# Side-chain replacements in a nanobody against a YhcH/YjgK/YiaL family protein

The target was a YhcH/YjgK/YiaL family protein from Lachnospiraceae.

Target sequence: MIADSIKHITLYRGMQPYLDTAIDFLLKTDLSTLPDGKTVIDGDHVFVNVMEADLREAEGATFEYHKKYADLQINITGGEYWECTLSGETAEEYSEERDCGLMTGTPTCTGTLGNGRFTVFFPMEYHKPSCINGDCTHVRKAVIKIEVS

Starting nanobody, numbered sequentially rather than by an antibody scheme: QLQLVESGGGLVQAGGSLRLSCTASGRTANMGWFRQGPGKEREFVASIGWTGTTTYYADSVKGRFTISRDNAKNTLYLQMNSLKSEDTAVYYCAKAGYPSSWELLLNPLFYDVWGKGTRVTVSS

Predicted complex (target, then binder):
């Protein structure tokens, strides 16, 4: 996983071609101008979902994971708390149709978004985004789906 | 604790129309409607984002049902037109958590608050 400031995002060029596509998009695009819903960046390989989210209590929430896409997550407004882990117990079996499975587990990494911070969660990294962060209970966020399989 | 209360269910003849409402006790972002027919599992009907502009529908209701919301009233709506006997079900409104994509809102496991439901019966 990657957790950094967008000011440093060019350090991550050359890892994967579609990650480079996402980085280039972020460098040239004001995310606050994007509409709600899906915006295509490069066919089915790279696209962004923009949404409002009501943040959840981290305790008792499940982790999710993907097999086809990595998630680049960034908050447009607000700053959510997130957790990540590499192990746990299945809560819902992976669905190819949805590219998603659910896990329970103990976090090994945590952090916050907002102020230009971003994360990249690669396939099989169990992540718990969109959690309450102090007085922050609501965000507008972008999730760039990046094909890596 | 957020509460969701559905209303507007009832008996209607096939081909008729009905409008369901769901009033939330507080702010919600992403919302959905689900239904459960007799002897069936709960199934997705429609979902809507905070701004009301992003919507998704089950194929079985597309073109007949319209989801909408009034954020000033904390109220979610489902306009159901051209009703069929297979639309007979208990209809539930639900608040979604935080999906990474709109496709995930088809899965009831991404919804963390549920109403108690309102019954719709479509007579032939």
């Amino acid at each position: 996983m990657i957790a950094d400031s967008i000011k440093h995002i060019t350090l991550y060029r050359g890892m994967q071609p579609y990650l480079d596509t996402a980085i280039d998009f972020l460098l040239k695009t004001d995310l606050s101008t994007l509409p709600d819903g899906k915006t295509v960046i490069d066919g089915d390989h790279v696209f962004v979902n923009v949404m409002e989210a009501d943040l959840r209590e981290a305790e008792g929430a499940t982790f999710e994971y993907h097999k086809k896409y990595a998630d680049l997550q960034i908050n447009i407004t607000g700053g959510e708390y997130w957790e990540c882990t590499l192990s746990g117990e299945t809560a819902e079996e992976y669905s190819e149709e949805r590219d998603c499975g659910l896990m329970t587990g103990t976090p090994t990494c945590t952090g916050t978004l907002g102020n230009g911070r971003f994360t990249v969660f690669f396939p099989m990294e169990y992540h718990k985004p969109s959690c309450i962060n102090g007085d922050c209970t609501h965000v507008r966020k972008a999730v760039i789906k990046i094909e890596v399989s | 604790q957020l509460q969701l209360v559905e209303s507007g269910g009832g008996l209607v003849q096939a081909g008729g129309s009905l409008r369901l409402s769901c009033t939330a006790s507080g702010r919600t972002a992403n919302m959905g409607w689900f239904r459960q027919g007799p002897g069936k599992e709960r199934e997705f009907v429609a979902s809507i984002g905070w701004t009301g502009t992003t919507t998704y529908y089950a194929d079985s209701v597309k073109g007949r049902f319209t989801i909408s919301r009034d954020n000033a009233k904390n109220t979610l709506y489902l306009q159901m037109n051209s009703l069929k006997s297979e639309d007979t079900a208990v209809y539930y409104c639900a608040k979604a958590g935080y999906p990474s994509s709109w496709e995930l809102l088809l899965n009831p496991l991404f919804y963390d608050v549920w109403g108690k439901g309102t019954r719709v019966t479509v007579s032939s």

All structures and binding outcomes described here were predicted by computation, and none was measured in an assay.

## Contacts around target Glu92, His138 and Arg56

The first variant introduced Gly49Ser/Leu109Ala into the starting nanobody, the initial template. Binder Gly49 had no stable contact with the target, while Leu109 lay against target Glu92 and Leu102. In the prediction, the pair likely disfavored complex formation, and the template was kept. No reliable bound structure emerged. Shortening the leucine may have removed useful nonpolar surface, but its effect could not be separated from that of the serine.

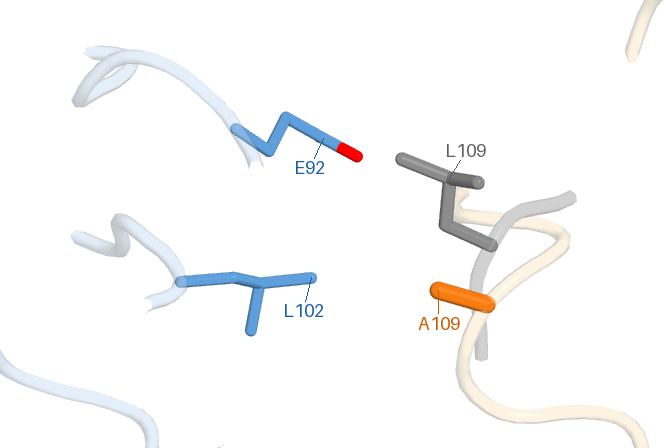
Binder Leu109Ala beside target Glu92 and Leu102, with the old side chain in gray, the new one in orange and target residues in blue. In every panel, a dashed line is a polar contact in that particular model; some don't hold up in repeat predictions, and the text doesn't count them.

In Arg27Ser/Lys95Arg, the replaced Arg27 had rested against target His138 and hydrogen-bonded to it, and Lys95 had grazed target Asp54. Our model suggested that these replacements hindered recognition of the target. The variant could not be placed with confidence. Serine may have been too short to reach His138, although the bulkier charged group at binder position 95 could also have been responsible.

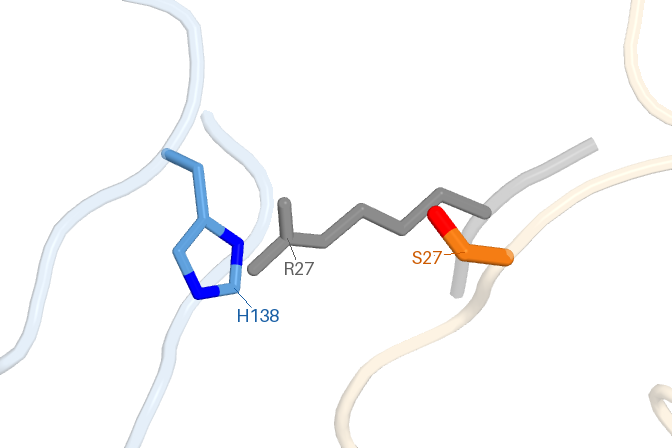
Binder Arg27Ser beside target His138.

Tyr98Leu/Ser101Gly altered the binder's third hypervariable loop. Tyr98 had hydrogen-bonded to target Arg56 and lain against Arg56 and Ser130, while Ser101 had brushed target Asn49 and Met51. Carrying both replacements, the binder formed a weaker predicted interaction than the template did. Its bound position was uncertain. Leucine lacks the ring and hydroxyl of tyrosine, and glycine makes a loop more flexible, so either change could have contributed.

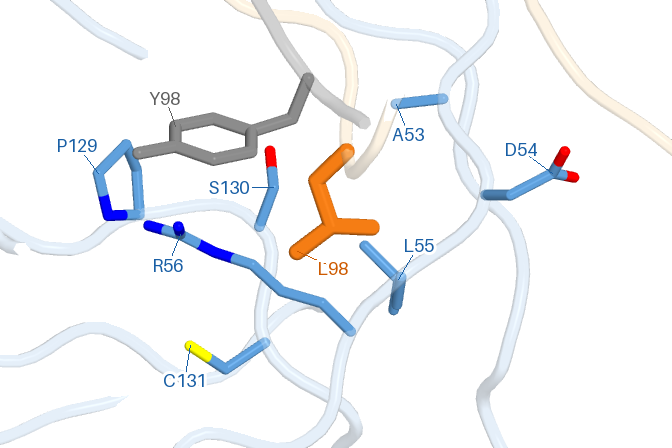
Binder Tyr98Leu, laid onto the template's pose, with target Ala53, Asp54, Leu55, Arg56, Pro129, Ser130 and Cys131.

The single replacement Asn107His changed a binder residue that had hydrogen-bonded to target Glu92. With histidine in place, predicted binding rose sharply, and this variant became the template. His107 hydrogen-bonded to target Arg98 and packed against it, and binder Pro99 gained contact with target Met51. An imidazole offers both a flat face and hydrogen-bonding nitrogens, a combination that probably suited the arginine.

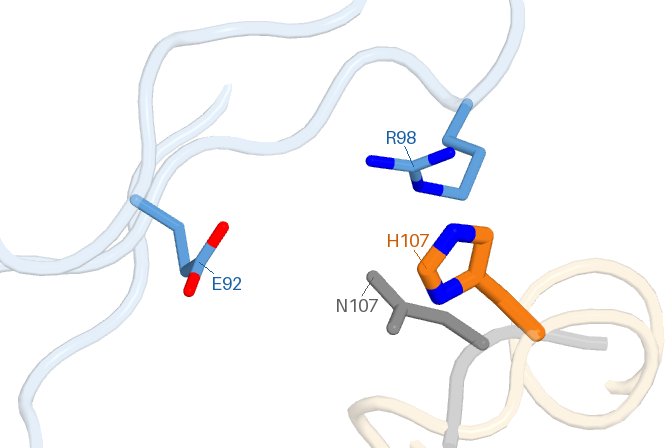
Binder Asn107His with target Glu92 and Arg98.

## The target strand from Asn49 to Asp54

Thr28Arg/Ser101Asn replaced two binder residues that made only light contact, Thr28 with target Asp54 and Ser101 with target Asn49 and Met51. These replacements within the binding region were predicted to strongly disfavor binding to the target. No dependable complex was obtained, and the light original contacts did not explain so large a loss. Placing an arginine near an aspartate was evidently no guarantee of a gain.

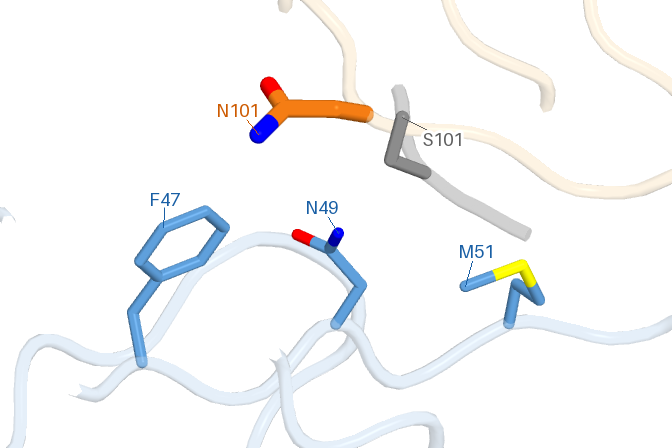
Binder Ser101Asn with target Phe47, Asn49 and Met51.

The next variant carried Arg27Gly/Gly97Arg. In this template, binder Arg27 formed a salt bridge with target Glu52 as well as its hydrogen bond and packing with His138, and binder Gly97 just reached target Asp54. The modelled pair likely disfavored complex formation by a wide margin. The new contacts could not be assigned. Glycine could supply none of the side-chain interactions of Arg27, and an arginine at position 97 may have crowded a site that previously held no side chain.

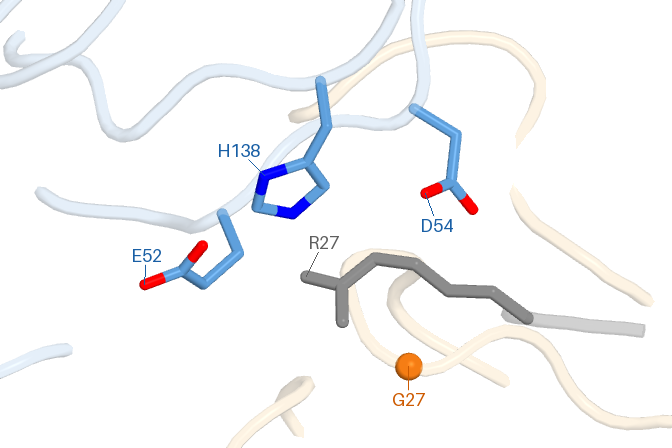
Binder Arg27Gly, superimposed on the template's pose, with target Glu52, Asp54 and His138.

## The surfaces at target Cys100 and Gly37

Phe110Ala removed a binder ring that rested on target Cys100. Our model suggested that this replacement greatly hindered recognition of the target, and it gave no convincing bound arrangement. Because the replacement was made alone, the loss could be assigned to position 110. The phenyl ring probably filled space that a methyl group could not, and it may also have supported the surrounding loop.

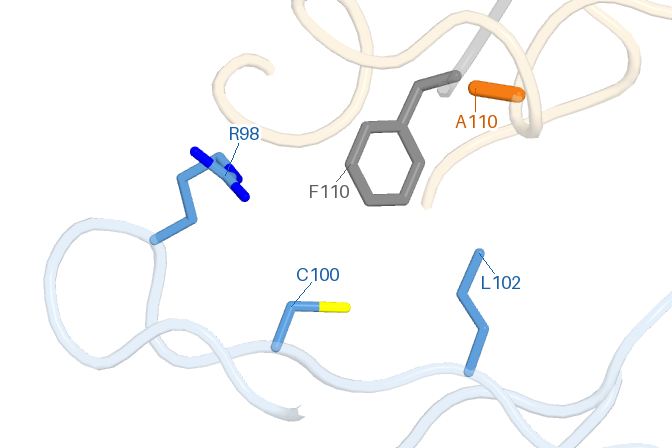
Binder Phe110Ala with target Arg98, Cys100 and Leu102.

Trp102Thr replaced a binder residue that lay across target Gly37, Asn49 and Met51 and hydrogen-bonded to the backbone of Val50. Carrying threonine, the binder formed a far weaker predicted interaction than the template did. Thr102 only skimmed target Asn49, and new packing between binder Thr51 and target Asp36 did not compensate. A glycine leaves the target's backbone accessible, and the broad indole probably covered this surface as a small branched side chain could not.

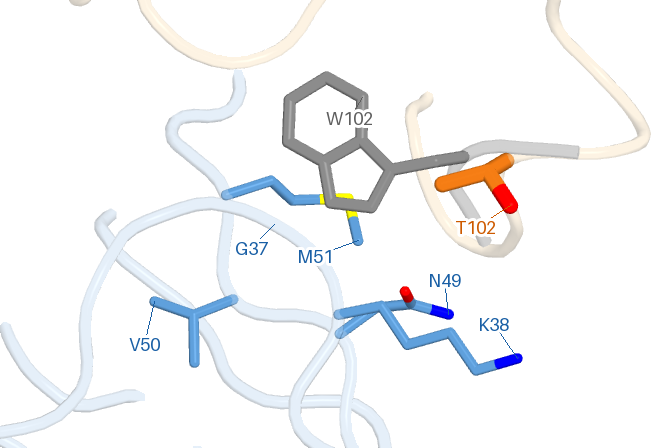
Binder Trp102Thr with target Gly37, Lys38, Asn49, Val50 and Met51.

## The acidic sites at target Asp36 and Glu92

In Thr51Tyr/Leu106Gln, binder Thr51 had hydrogen-bonded to target Asp36, whereas Leu106 had no persistent partner on the target. With the pair in place, computed binding rose, and both replacements joined His107 in the template. Tyr51 lay against target Asp36 and Glu52 and hydrogen-bonded to Glu52, while Gln106 made no lasting contact. The reach of tyrosine across both acidic residues was the more plausible cause, although neither replacement was tested alone.

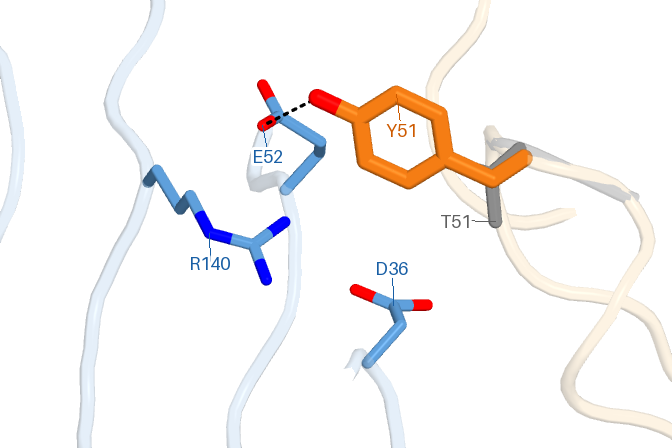
Binder Thr51Tyr with target Asp36, Glu52 and Arg140.

His107Trp/Leu109Ala enlarged one binder side chain and shortened another. His107 had leaned on target Arg98, and Leu109 on target Glu92. Together, these replacements within the binding region had a roughly neutral influence on predicted binding, and they were not carried forward. Trp107 spread over target Glu92, Arg98 and Cys100, and Ala109 still touched Glu92. Binder Arg27 also gained a salt bridge to target Asp54, and binder Phe110 reached target Leu102. The larger ring may have offset the shortened leucine, or both changes may simply have been tolerated.

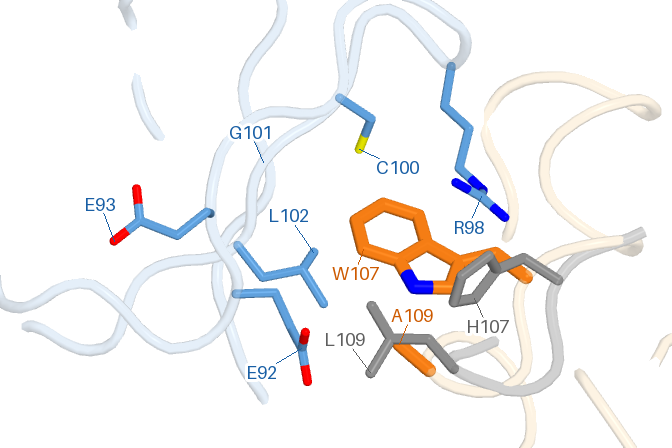
Binder His107Trp/Leu109Ala with target Glu92, Glu93, Arg98, Cys100, Gly101 and Leu102.

## Contacts at target Val50 and Asp54

Trp102Thr was then made in the template containing Tyr51. Here binder Trp102 covered target Asp36, Gly37, Asn49, Val50 and Met51 and kept its hydrogen bond to the Val50 backbone. By the calculation, the replacement likely disfavored complex formation severely. The variant had no well-defined position on the target, suggesting that Tyr51 could not stand in for the indole.

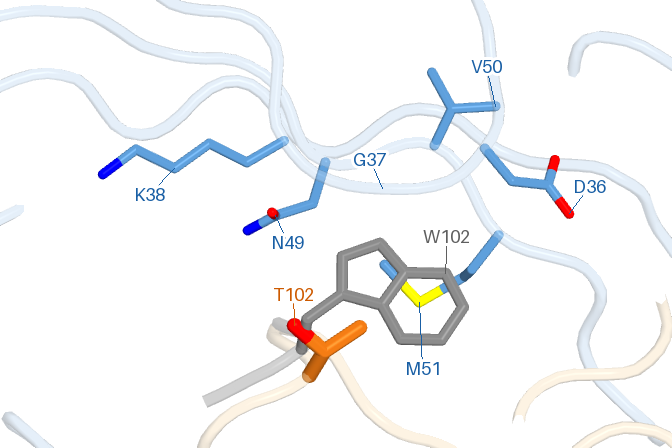
Binder Trp102Thr with target Asp36, Gly37, Lys38, Asn49, Val50 and Met51.

Thr28Asn exchanged one small polar binder residue for another at a position that only grazed target Asp54. Our model suggested that it greatly hindered recognition of the target. Asn28 made no stable contact, but so minor a change at the interface did not account for the result. One possibility was that the β-branched threonine helped shape the loop carrying binder Arg27 and Ala29.

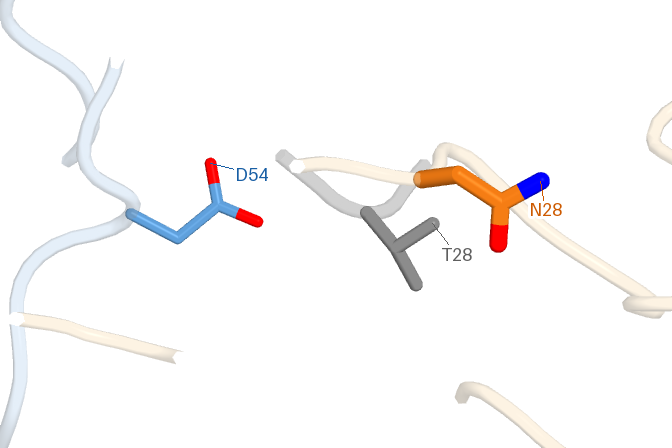
Binder Thr28Asn beside target Asp54.

Trp102Thr/Leu109Tyr changed both the binder tryptophan that spanned the target surface around Gly37 and Val50 and the leucine that touched target Glu92. Carrying this pair, the binder formed a much weaker modelled interaction than the template did. No trustworthy complex resulted. The earlier Trp102Thr variants suggested that losing the indole was sufficient cause, so little could be inferred about Tyr109 except that it did not offset the loss.

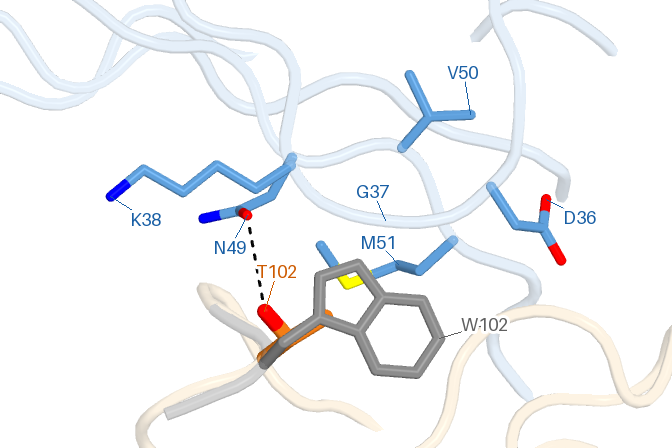
The binder's Trp102Thr replacement among target Asp36, Gly37, Lys38, Asn49, Val50 and Met51.

Thr28Ser/Ala29Leu altered adjacent binder residues. Thr28 had lightly touched target Asp54, while Ala29 had sat against target Glu52 and Ala53 and used its backbone to hydrogen-bond to Asp54. With these replacements in place, predicted binding fell steeply. The bound geometry was unresolved. Leucine may have been too large for this close approach to the target strand, and serine lacked the branching that might have mattered at position 28.

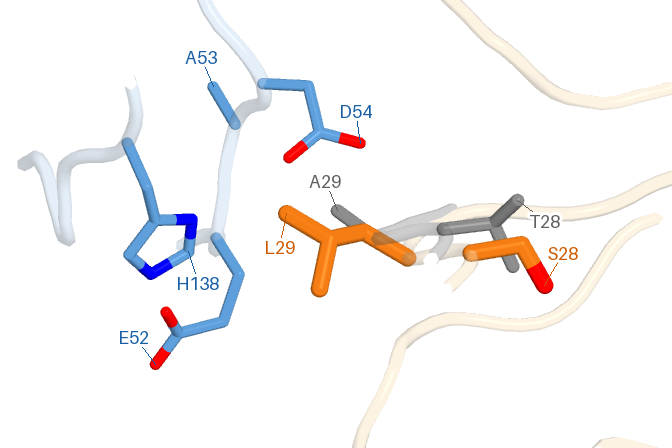
Binder Thr28Ser/Ala29Leu with target Glu52, Ala53, Asp54 and His138.

## The region of target Met51, Glu52 and Glu64

In Trp50His/Pro99Ala, binder Trp50 had rested on target Glu52, and Pro99 had made marginal contact with target Met51. This pair within the binding region was predicted to favor binding to the target, and the variant became the template. His50 and Ala99 kept the contacts of their predecessors, and the gains appeared elsewhere. Binder Arg27 formed a salt bridge with target Asp54, while binder Tyr98 packed against target Glu64 and hydrogen-bonded to Gln73. The smaller ring, the release of proline's backbone constraint, or both may have let the loops settle more closely.

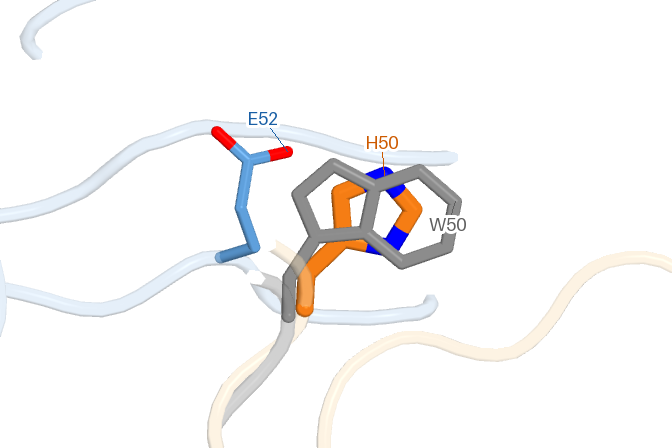
Binder Trp50His beside target Glu52.

Tyr98Trp/Ser101Tyr enlarged two binder side chains. Tyr98 had contacted target Arg56, Glu64, Pro129 and Ser130 and hydrogen-bonded to Gln73, while Ser101 had skimmed target Asn49 and Met51. In the model, the pair likely disfavored complex formation, and the template was retained. Trp98 lay against target Met51, Ala53, Pro129, Ser130, Lys141 and Val143 and hydrogen-bonded to Glu64, and Tyr101 touched target Lys145. However, hydrogen bonds were lost between binder Ser100 and target Glu64 and between binder Trp102 and the target Gly37 backbone. The added bulk probably shifted the loop at its neighbors' expense.

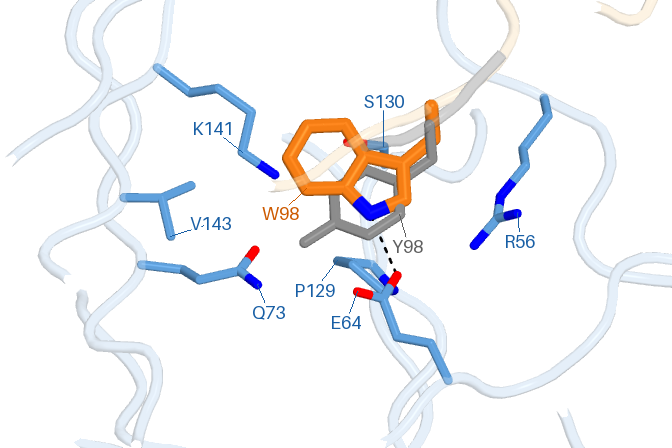
Binder Tyr98Trp with target Arg56, Glu64, Gln73, Pro129, Ser130, Lys141 and Val143.

## The interface as a whole

The best design carried Trp50His/Thr51Tyr/Pro99Ala/Leu106Gln/Asn107His. It was predicted to bind far better than the starting nanobody, and its interface was modelled with confidence.

Final sequence: QLQLVESGGGLVQAGGSLRLSCTASGRTANMGWFRQGPGKEREFVASIGHYGTTTYYADSVKGRFTISRDNAKNTLYLQMNSLKSEDTAVYYCAKAGYASSWELLQHPLFYDVWGKGTRVTVSS

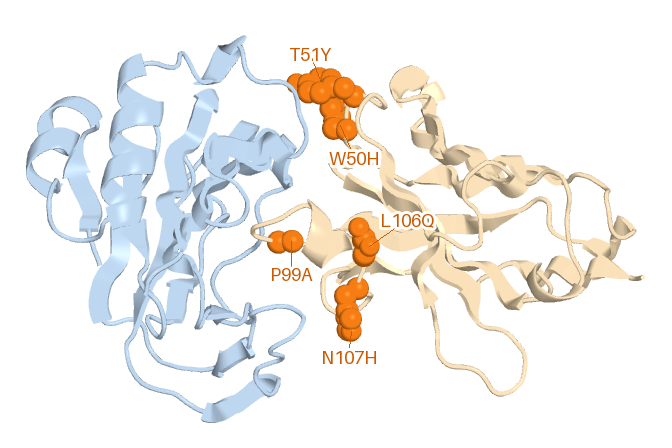
The whole final complex, with the target in pale blue, the binder in pale orange and the side chains that differ from the start as orange spheres.

The predictions most clearly favored rings at three binder positions, each tested alone: tryptophan at 102 over target Gly37 and Asn49 to Met51, histidine at 107 against target Arg98, and phenylalanine at 110 on target Cys100. Paired replacements gave less direct support to binder Tyr51 across target Asp36 and Glu52, binder Arg27 opposite target Glu52 and Asp54, and binder Tyr98 near target Arg56 and Gln73. They also favored His50 together with Ala99 and were consistent with keeping the small Ala29 and Ser101.

The predictions argued against shrinking binder Trp102 or Phe110, enlarging positions 98 and 101 together, or replacing Thr28, despite its slight contact. Overall, they favored a binder that laid flat rings on the target, met its acidic residues with positive charges and hydrogen-bond donors, and left room for hydrogen bonds to its backbone.